Biochemist: This site on hemerythrin, from Protostomia, mixes aromatic side chains with charged ones. How does a minibinder cover the greasy parts while keeping the polar groups satisfied?

The target sequence is: MVNYAVPEPYRWETSFMVFYERLDDEHKGLFQSLFSIGTNRDSKAALKKCQDLMVGHFNYEQGIMSRANYSGFKEHKEIHDGFIAHLSKLTTPVSDEEVFYCKNWLAQHIKNIDFAYRGKL

The 69-residue starting binder is: QRSYEAVFSSMFQENGPKKLLKMFQKDPKKFLKEFKKKFKKRVGDPSDSDDEIMAFLKKMIPQVKEMLQ

Co-folded model of the target and the binder:
Amino acid sequence: MVNYAVPEPYRWETSFMVFYERLDDEHKGLFQSLFSIGTNRDSKAALKKCQDLMVGHFNYEQGIMSRANYSGFKEHKEIHDGFIAHLSKLTTPVSDEEVFYCKNWLAQHIKNIDFAYRGKL
Amino acid sequence: QRSYEAVFSSMFQENGPKKLLKMFQKDPKKFLKEFKKKFKKRVGDPSDSDDEIMAFLKKMIPQVKEMLQ
Repeated sequence: MVNYAVPEPYRWETSFMVFYERLDDEHKGLFQSLFSIGTNRDSKAALKKCQDLMVGHFNYEQGIMSRANYSGFKEHKEIHDGFIAHLSKLTTPVSDEEVFYCKNWLAQHIKNIDFAYRGKL
Repeated sequence: QRSYEAVFSSMFQENGPKKLLKMFQKDPKKFLKEFKKKFKKRVGDPSDSDDEIMAFLKKMIPQVKEMLQ
């Protein structure tokens, strides 16, 4: 696993592209939702939005992997399930440390884990 | 630029990374023409110059090349 840079300012960049239009669009939304938590640490609505977007994205991405018989699906889903469980335990105000953890998690997940499915779905 | 990303991804899906890279390397100007044709079909004529669109394409190609290593 490589330790990739977390973008600053925190936003999706073309270096995160996985070359599937809807997946890339959903990734952009996840970056935006984590940015919003970081700037609105007391907002239950911002936290809820992030949680919902993450669940929806993981379900869509897993559906694509499953339909393609992607060999890494099981391991990838286990990683997703772990992060959803983590997110579900968060409360507001979300600490700066927890905001950074989630921002870093997404950046590492895309480049270390999602990148493996490029061209295979 | 969002639309450029979507069109590039479409070409990636149609061709795969190896063929896409070879198409660009063989004839970048022909690749640009094909890219613009797909862009026009999707959203209409691009407002950027050919040089600006080529700069976008040249930014994307190294990422495709990295996949093939």

Structural biologist: We can compare each edit with the incumbent, the best design so far. All structures and outcomes here are computed, and none has been confirmed by experiment.

Biochemist: The first step is V43E in binder helix 3, where Val43 has no steady target contact. Is that favourable or unfavourable for binding?

Structural biologist: Neither; the prediction looks neutral. Glu43 makes no lasting contact either, and the starting design remains the incumbent.

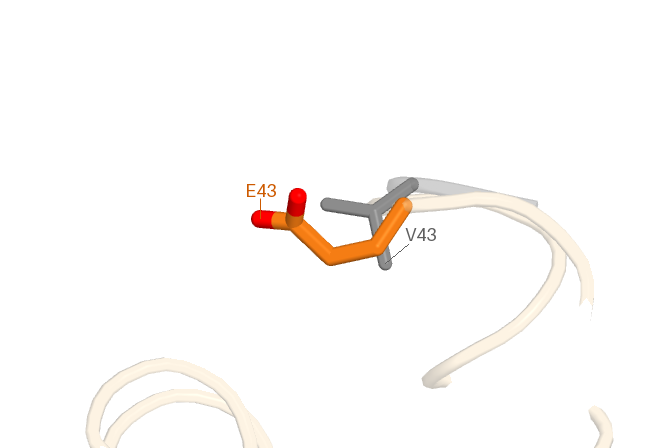
V43E, with the old side chain gray and the new one orange; target residues, blue when present, are too distant to draw. Here and below, any dashes link polar atoms that lie close in one sampled model; a bond that most other predictions lack is treated as absent in the text.

Biochemist: In helix 1, the binder's Glu5 lies against the target's Trp12, Thr14 and Met17 and forms a salt bridge with its Lys28. If E5K were built, would it beat the incumbent?

Structural biologist: Probably not; it is predicted to fall far short. No reliable bound arrangement emerges. I infer that swapping attraction to the target's Lys28 for repulsion undermines the interface.

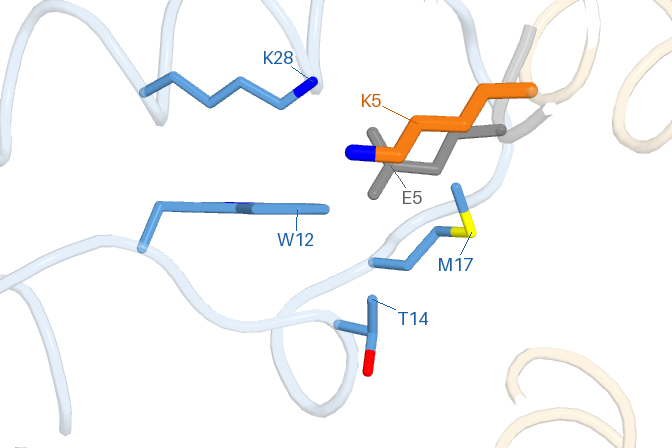
E5K with the target's Trp12, Thr14, Met17 and Lys28.

Biochemist: Gln13, on the same binder helix, hydrogen-bonds to the backbone of the target's Phe19 and touches its Tyr20. Would I regret ordering Q13D?

Structural biologist: Probably; predicted binding gets much worse, and the binder cannot be placed with confidence. Aspartate is shorter and lacks the amide donor, so it likely loses the hydrogen bond while bringing negative charge to an acidic region.

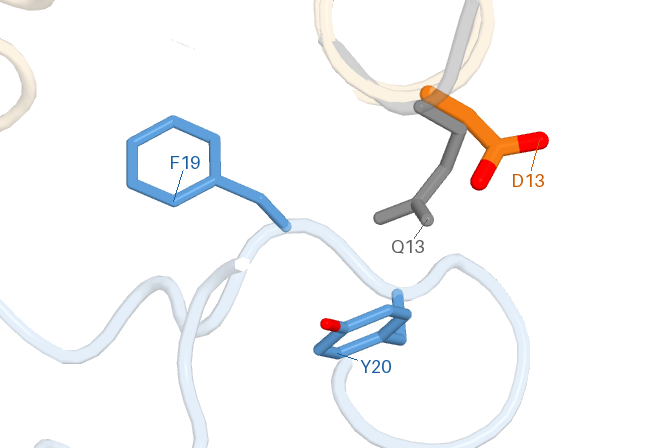
Q13D with the target's Phe19 and Tyr20.

Biochemist: The binder's Glu34, in helix 3, has no regular partner on the target. Would E34A bind more weakly or more strongly?

Structural biologist: Probably neither; the predictions are roughly equal. Ala34 also stays out of the interface, so this charge seems dispensable.

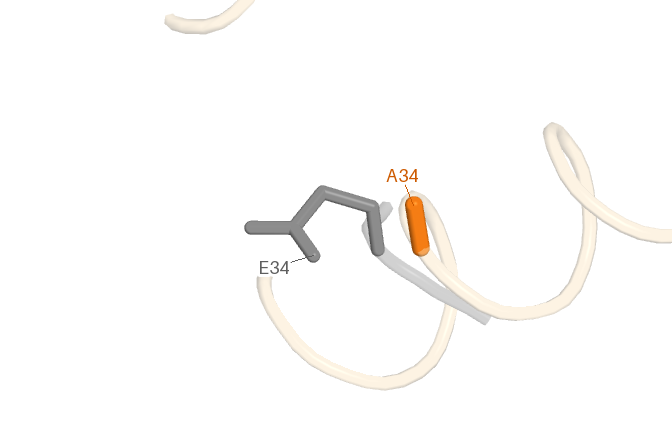
E34A, with no target residue close enough to draw.

Biochemist: Also in helix 3, the binder's Arg42 forms a salt bridge with the target's Glu21. How does R42E affect the bound state?

Structural biologist: The modelled bound state is destabilised. Glu42 has no steady target contact, and a new contact between the binder's Gln63 and the target's Ser15 does not compensate. The likely cost is replacing a complementary charge pair with two acids.

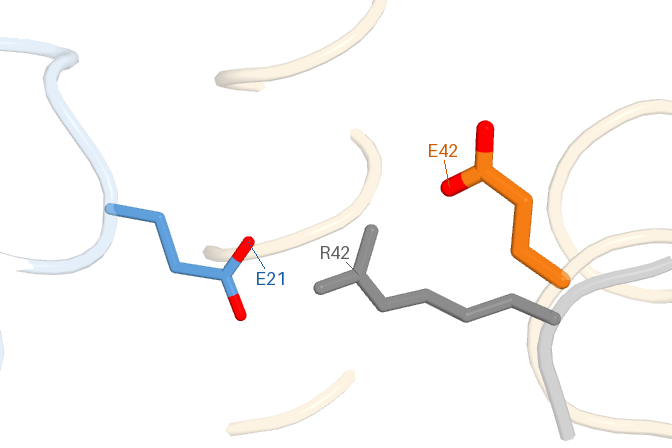
R42E with the target's Glu21.

Biochemist: Asp51, in binder helix 4, makes no persistent target contact. True or false: D51E would favor binding.

Structural biologist: False; binding is expected to be unaffected. Glu51 keeps the charge, and its extra length finds no partner on the target.

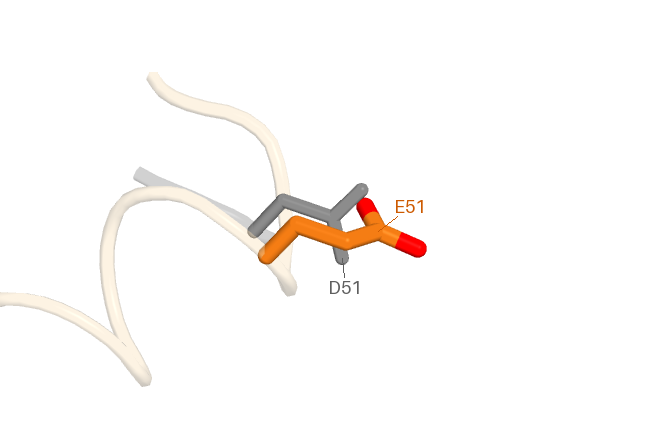
D51E, with no target residue near enough to show.

Biochemist: Further along helix 4, the binder's Gln63 hydrogen-bonds to the backbone of the target's Thr14. Is Q63L favourable or unfavourable?

Structural biologist: Favourable in the prediction, so this variant becomes the incumbent. Leu63 gives up the hydrogen bond and rests against that same threonine. An exposed hydrogen bond competes with water, so covering the surface with a nonpolar side chain may be worth more.

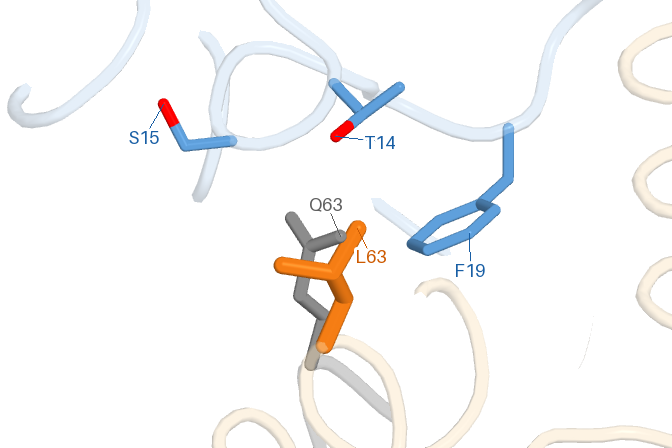
Q63L with the target's Thr14, Ser15 and Phe19.

Biochemist: Gln25, in binder helix 2, has no stable contact with the target. Would a Q25E variant beat the new incumbent?

Structural biologist: Probably not; they are computed to be about even. Glu25 does not engage the target either, which likely explains the indifference.

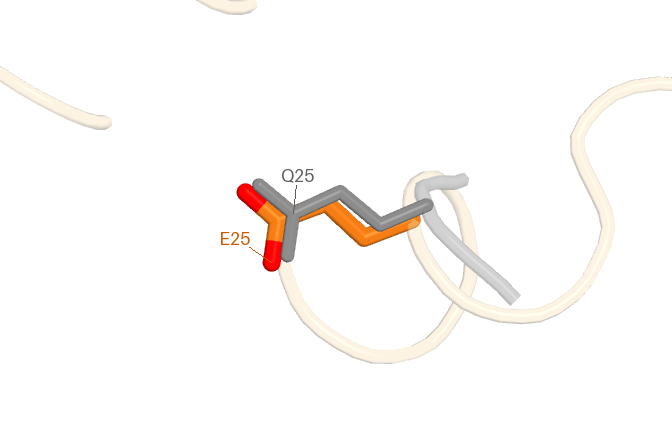
Q25E, with no target residue within drawing range.

Biochemist: The binder's Ala6, in helix 1, sits against the target's Glu21. Is A6Y an order I'd regret?

Structural biologist: Probably; modelled binding gets far worse. Tyr6 still touches the target's Glu21 and also contacts and hydrogen-bonds to its Asp25, while the binder's Leu63 shifts from the target's Thr14 to its Phe19. The large ring may push the binder out of position, despite the added contacts.

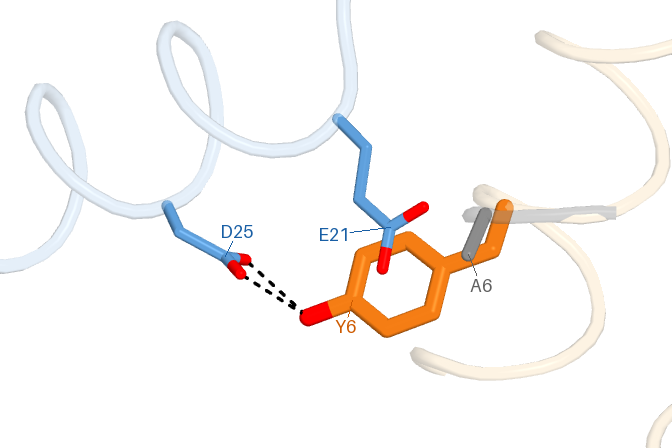
A6Y with the target's Glu21 and Asp25.

Biochemist: The incumbent's Leu63 rests on the target's Thr14. Would L63M bind more weakly or more strongly?

Structural biologist: More weakly, by the prediction. Met63 reaches the target's Thr14, Ser15 and Phe19, so contacts alone don't explain the loss. Its more flexible chain may cost more to hold in place.

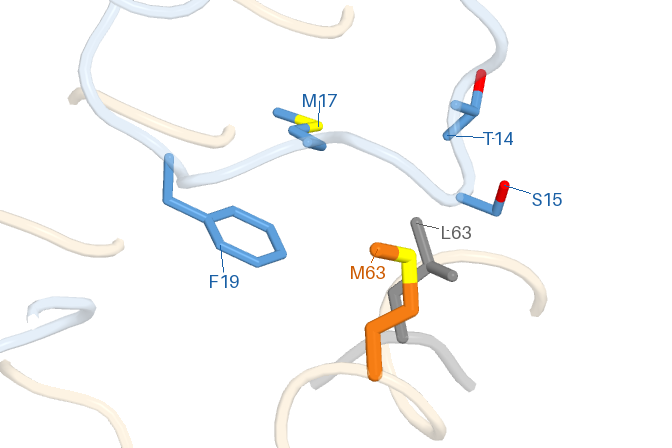
L63M with the target's Thr14, Ser15, Met17 and Phe19.

Biochemist: Lys59, in binder helix 4, also leans on the target's Thr14. How would you characterise the impact of K59E?

Structural biologist: The computed stability of the bound state is essentially unaltered. Glu59 keeps that contact and adds a hydrogen bond to the threonine, apparently for no net gain. The incumbent retains Lys59.

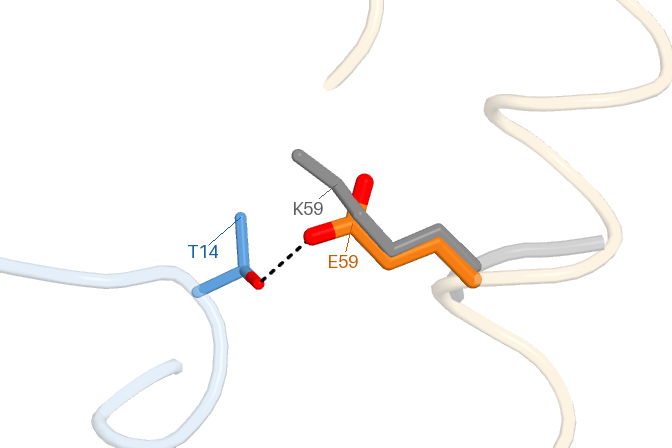
K59E with the target's Thr14.

Biochemist: The binder's Phe12, in helix 1, fits against the target's Phe19 and Gly119. True or false: F12Y would favor binding.

Structural biologist: False; it is predicted to disfavor binding heavily, and no dependable complex emerges. Tyrosine adds only a hydroxyl, so I suspect that group either lacks room or would be buried without a partner.

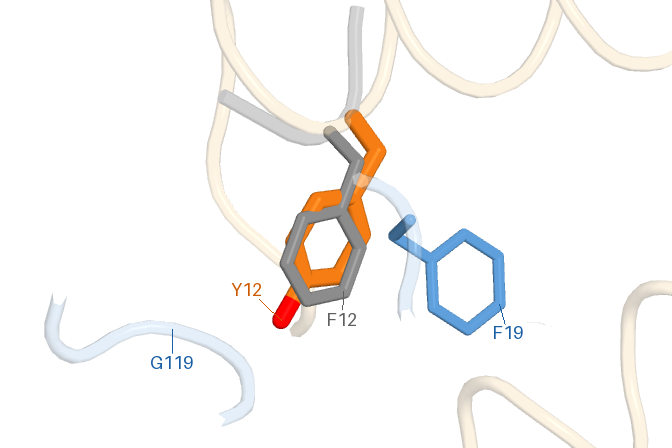
F12Y with the target's Phe19 and Gly119.

Biochemist: Back at the binder's Leu63, against the target's Thr14, is L63V favourable or unfavourable?

Structural biologist: Strongly unfavourable, as modelled. Val63 touches the target's Phe19 instead, and the binder's Phe12 loses contact with the target's Gly119. Valine is shorter, branches near the backbone and suits helices less well, so leucine's advantage probably involves shape as well as hydrophobicity.

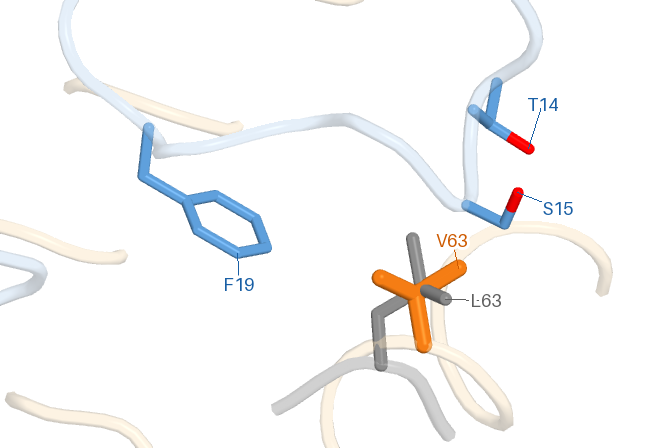
L63V with the target's Thr14, Ser15 and Phe19.

Biochemist: K59V replaces the binder lysine that lies on the target's Thr14. Assuming it were built, would it beat the incumbent?

Structural biologist: Probably not; they are expected to be even. Val59 only grazes the threonine, suggesting that neither charge nor close packing matters much at this position.

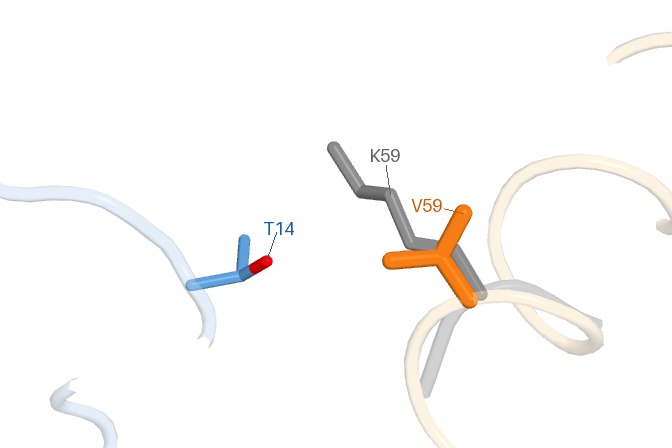
K59V with the target's Thr14.

Biochemist: The binder's Met67, near the end of helix 4, contacts the target's Arg118. Would I regret ordering M67A?

Structural biologist: Not really; predicted binding is about unchanged. Ala67 still touches that arginine. The binder's Glu66 gains a backbone hydrogen bond with it and a contact with the target's Phe115, while the binder's Leu63 reaches the target's Phe19. These adjustments may offset the lost bulk. The incumbent keeps Met67.

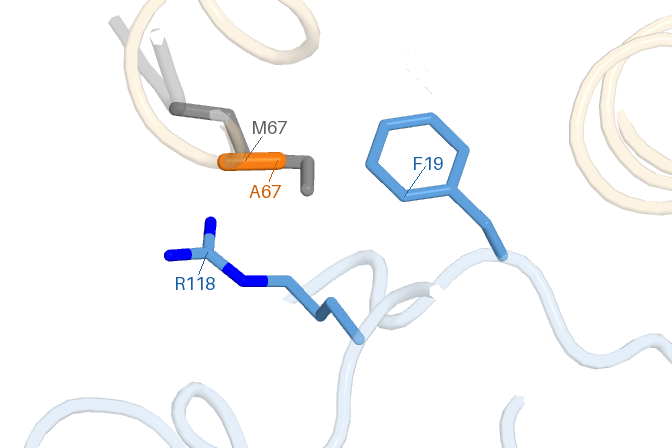
M67A with the target's Phe19 and Arg118.

Biochemist: Pro62, in binder helix 4, has no steady contact with the target. Would P62E bind more weakly or more strongly?

Structural biologist: More strongly, the prediction says, and it joins Q63L in the incumbent. Glu62 has no steady target contact itself, but the binder's Lys59 now hydrogen-bonds to the target's Thr14, and the binder's Leu63 meets the target's Phe19. Similar contacts appear in neutral steps, so they may not be the cause. Proline lacks the backbone NH that a helix uses, and replacing it plausibly steadies this stretch.

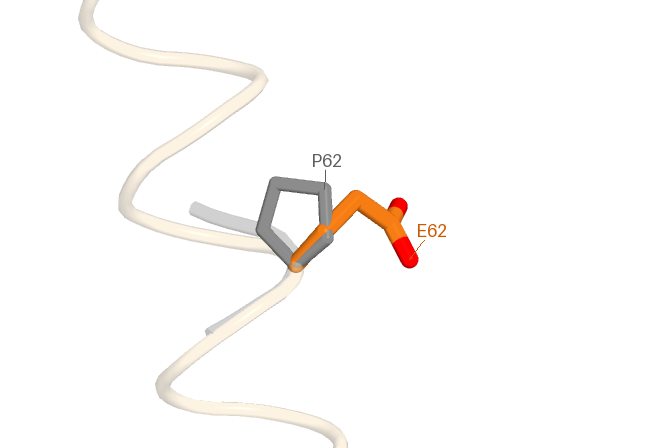
P62E, with no target residue close enough to appear.

Biochemist: The binder's Ser9, in helix 1, is tucked against the target's Phe19. What does S9Y do to the bound state?

Structural biologist: It greatly destabilises the modelled complex. Tyr9 touches the target's Met17, Phe19, Glu21 and Asp24, hydrogen-bonding to the aspartate, and the binder's Met67 reaches that Phe19 too. But the binder's Glu5, Ala6 and Phe12 lose the target's Met17, Glu21 and Gly119, respectively. The ring probably acts as a wedge under helix 1.

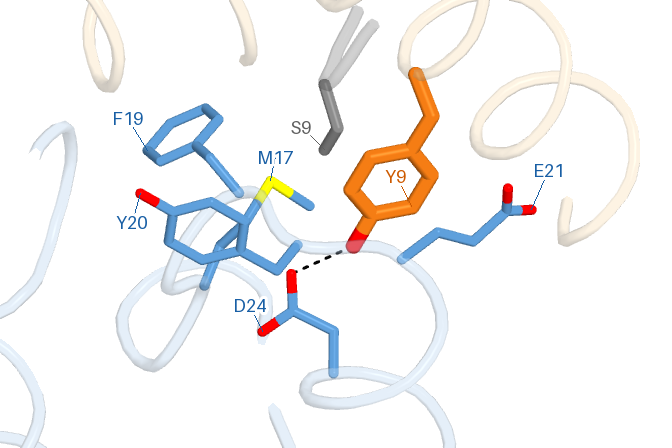
S9Y with the target's Met17, Phe19, Tyr20, Glu21 and Asp24.

Biochemist: Consider again the binder's Phe12, against the target's Phe19 and Gly119. True or false: F12I would favor binding.

Structural biologist: False; it is computed to disfavor binding. Ile12 keeps the target's Phe19 but loses its Gly119, although the binder's Met67 gains contact with that phenylalanine. Isoleucine seems unable to span the surface that the flat ring covers.

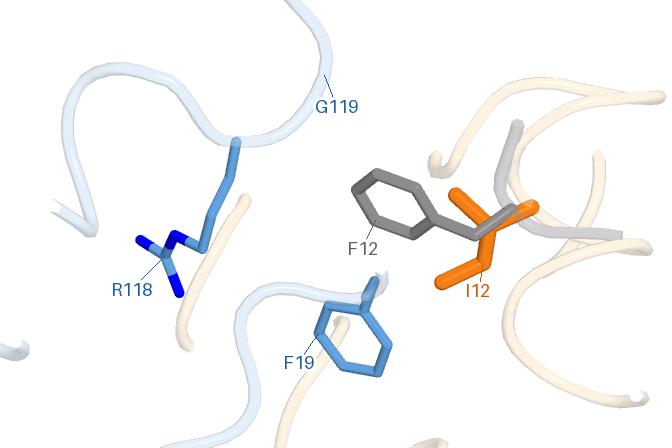
F12I with the target's Phe19, Arg118 and Gly119.

Biochemist: Val64, in binder helix 4, presses against the target's Phe19. Is V64S favourable or unfavourable?

Structural biologist: Very unfavourable in the prediction. Ser64 hardly reaches the ring, and a small polar group is likely a poor substitute for valine's nonpolar cover.

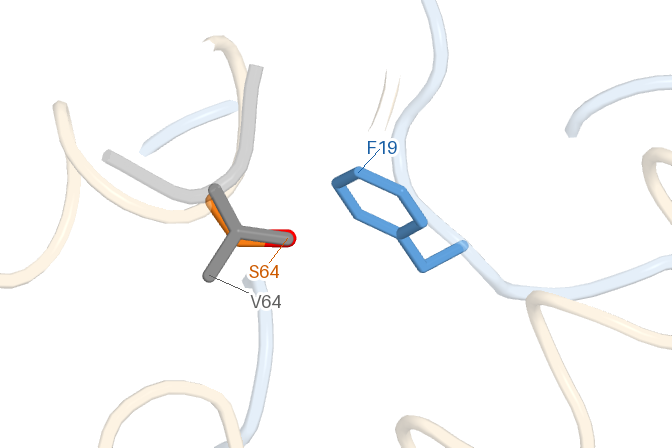
V64S with the target's Phe19.

Biochemist: Which design comes out best overall?

Structural biologist: The one carrying Q63L and P62E. It is predicted to bind far better than the starting design, with a confidently modelled interface.

Its sequence is: QRSYEAVFSSMFQENGPKKLLKMFQKDPKKFLKEFKKKFKKRVGDPSDSDDEIMAFLKKMIELVKEMLQ

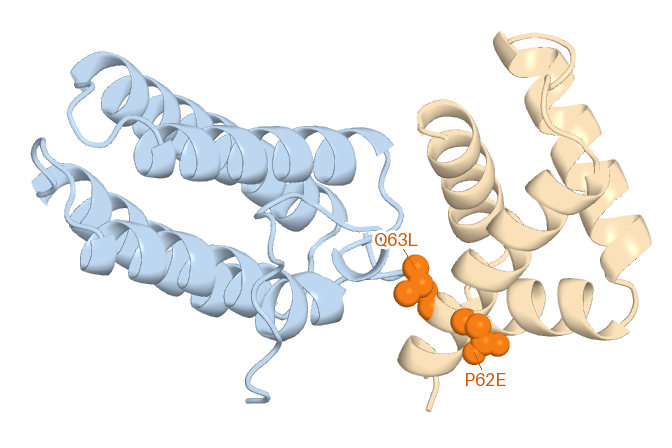
The whole final complex, with the target pale blue, the binder pale orange and the side chains changed by P62E and Q63L as orange spheres.

Biochemist: So what does this target want from a binder?

Structural biologist: The predictions favor a close, largely nonpolar fit around the target's Phe19, supplied by the binder's Phe8, Ser9, Phe12, Leu63 and Val64, though no step tests Phe8. On the binder, phenylalanine beats tyrosine and isoleucine at 12, and valine beats serine at 64. Leucine at 63, which also covers the target's Thr14, beats glutamine, methionine and valine.

Around that patch, they favor matched polar partners: the binder's Glu5 for the target's Lys28, the binder's Arg42 for the target's Glu21, and the binder's Gln13 for the backbone of the target's Phe19.

They argue against reversing those charges, putting aspartate at binder position 13, or replacing the small residues at 6 and 9 with a bulky ring, even when it adds hydrogen bonds. They also prefer glutamate to proline at 62, probably for the sake of the helix. Binder positions 25, 34, 43, 51, 59 and 67 tolerate the edits tried, with no predicted gain.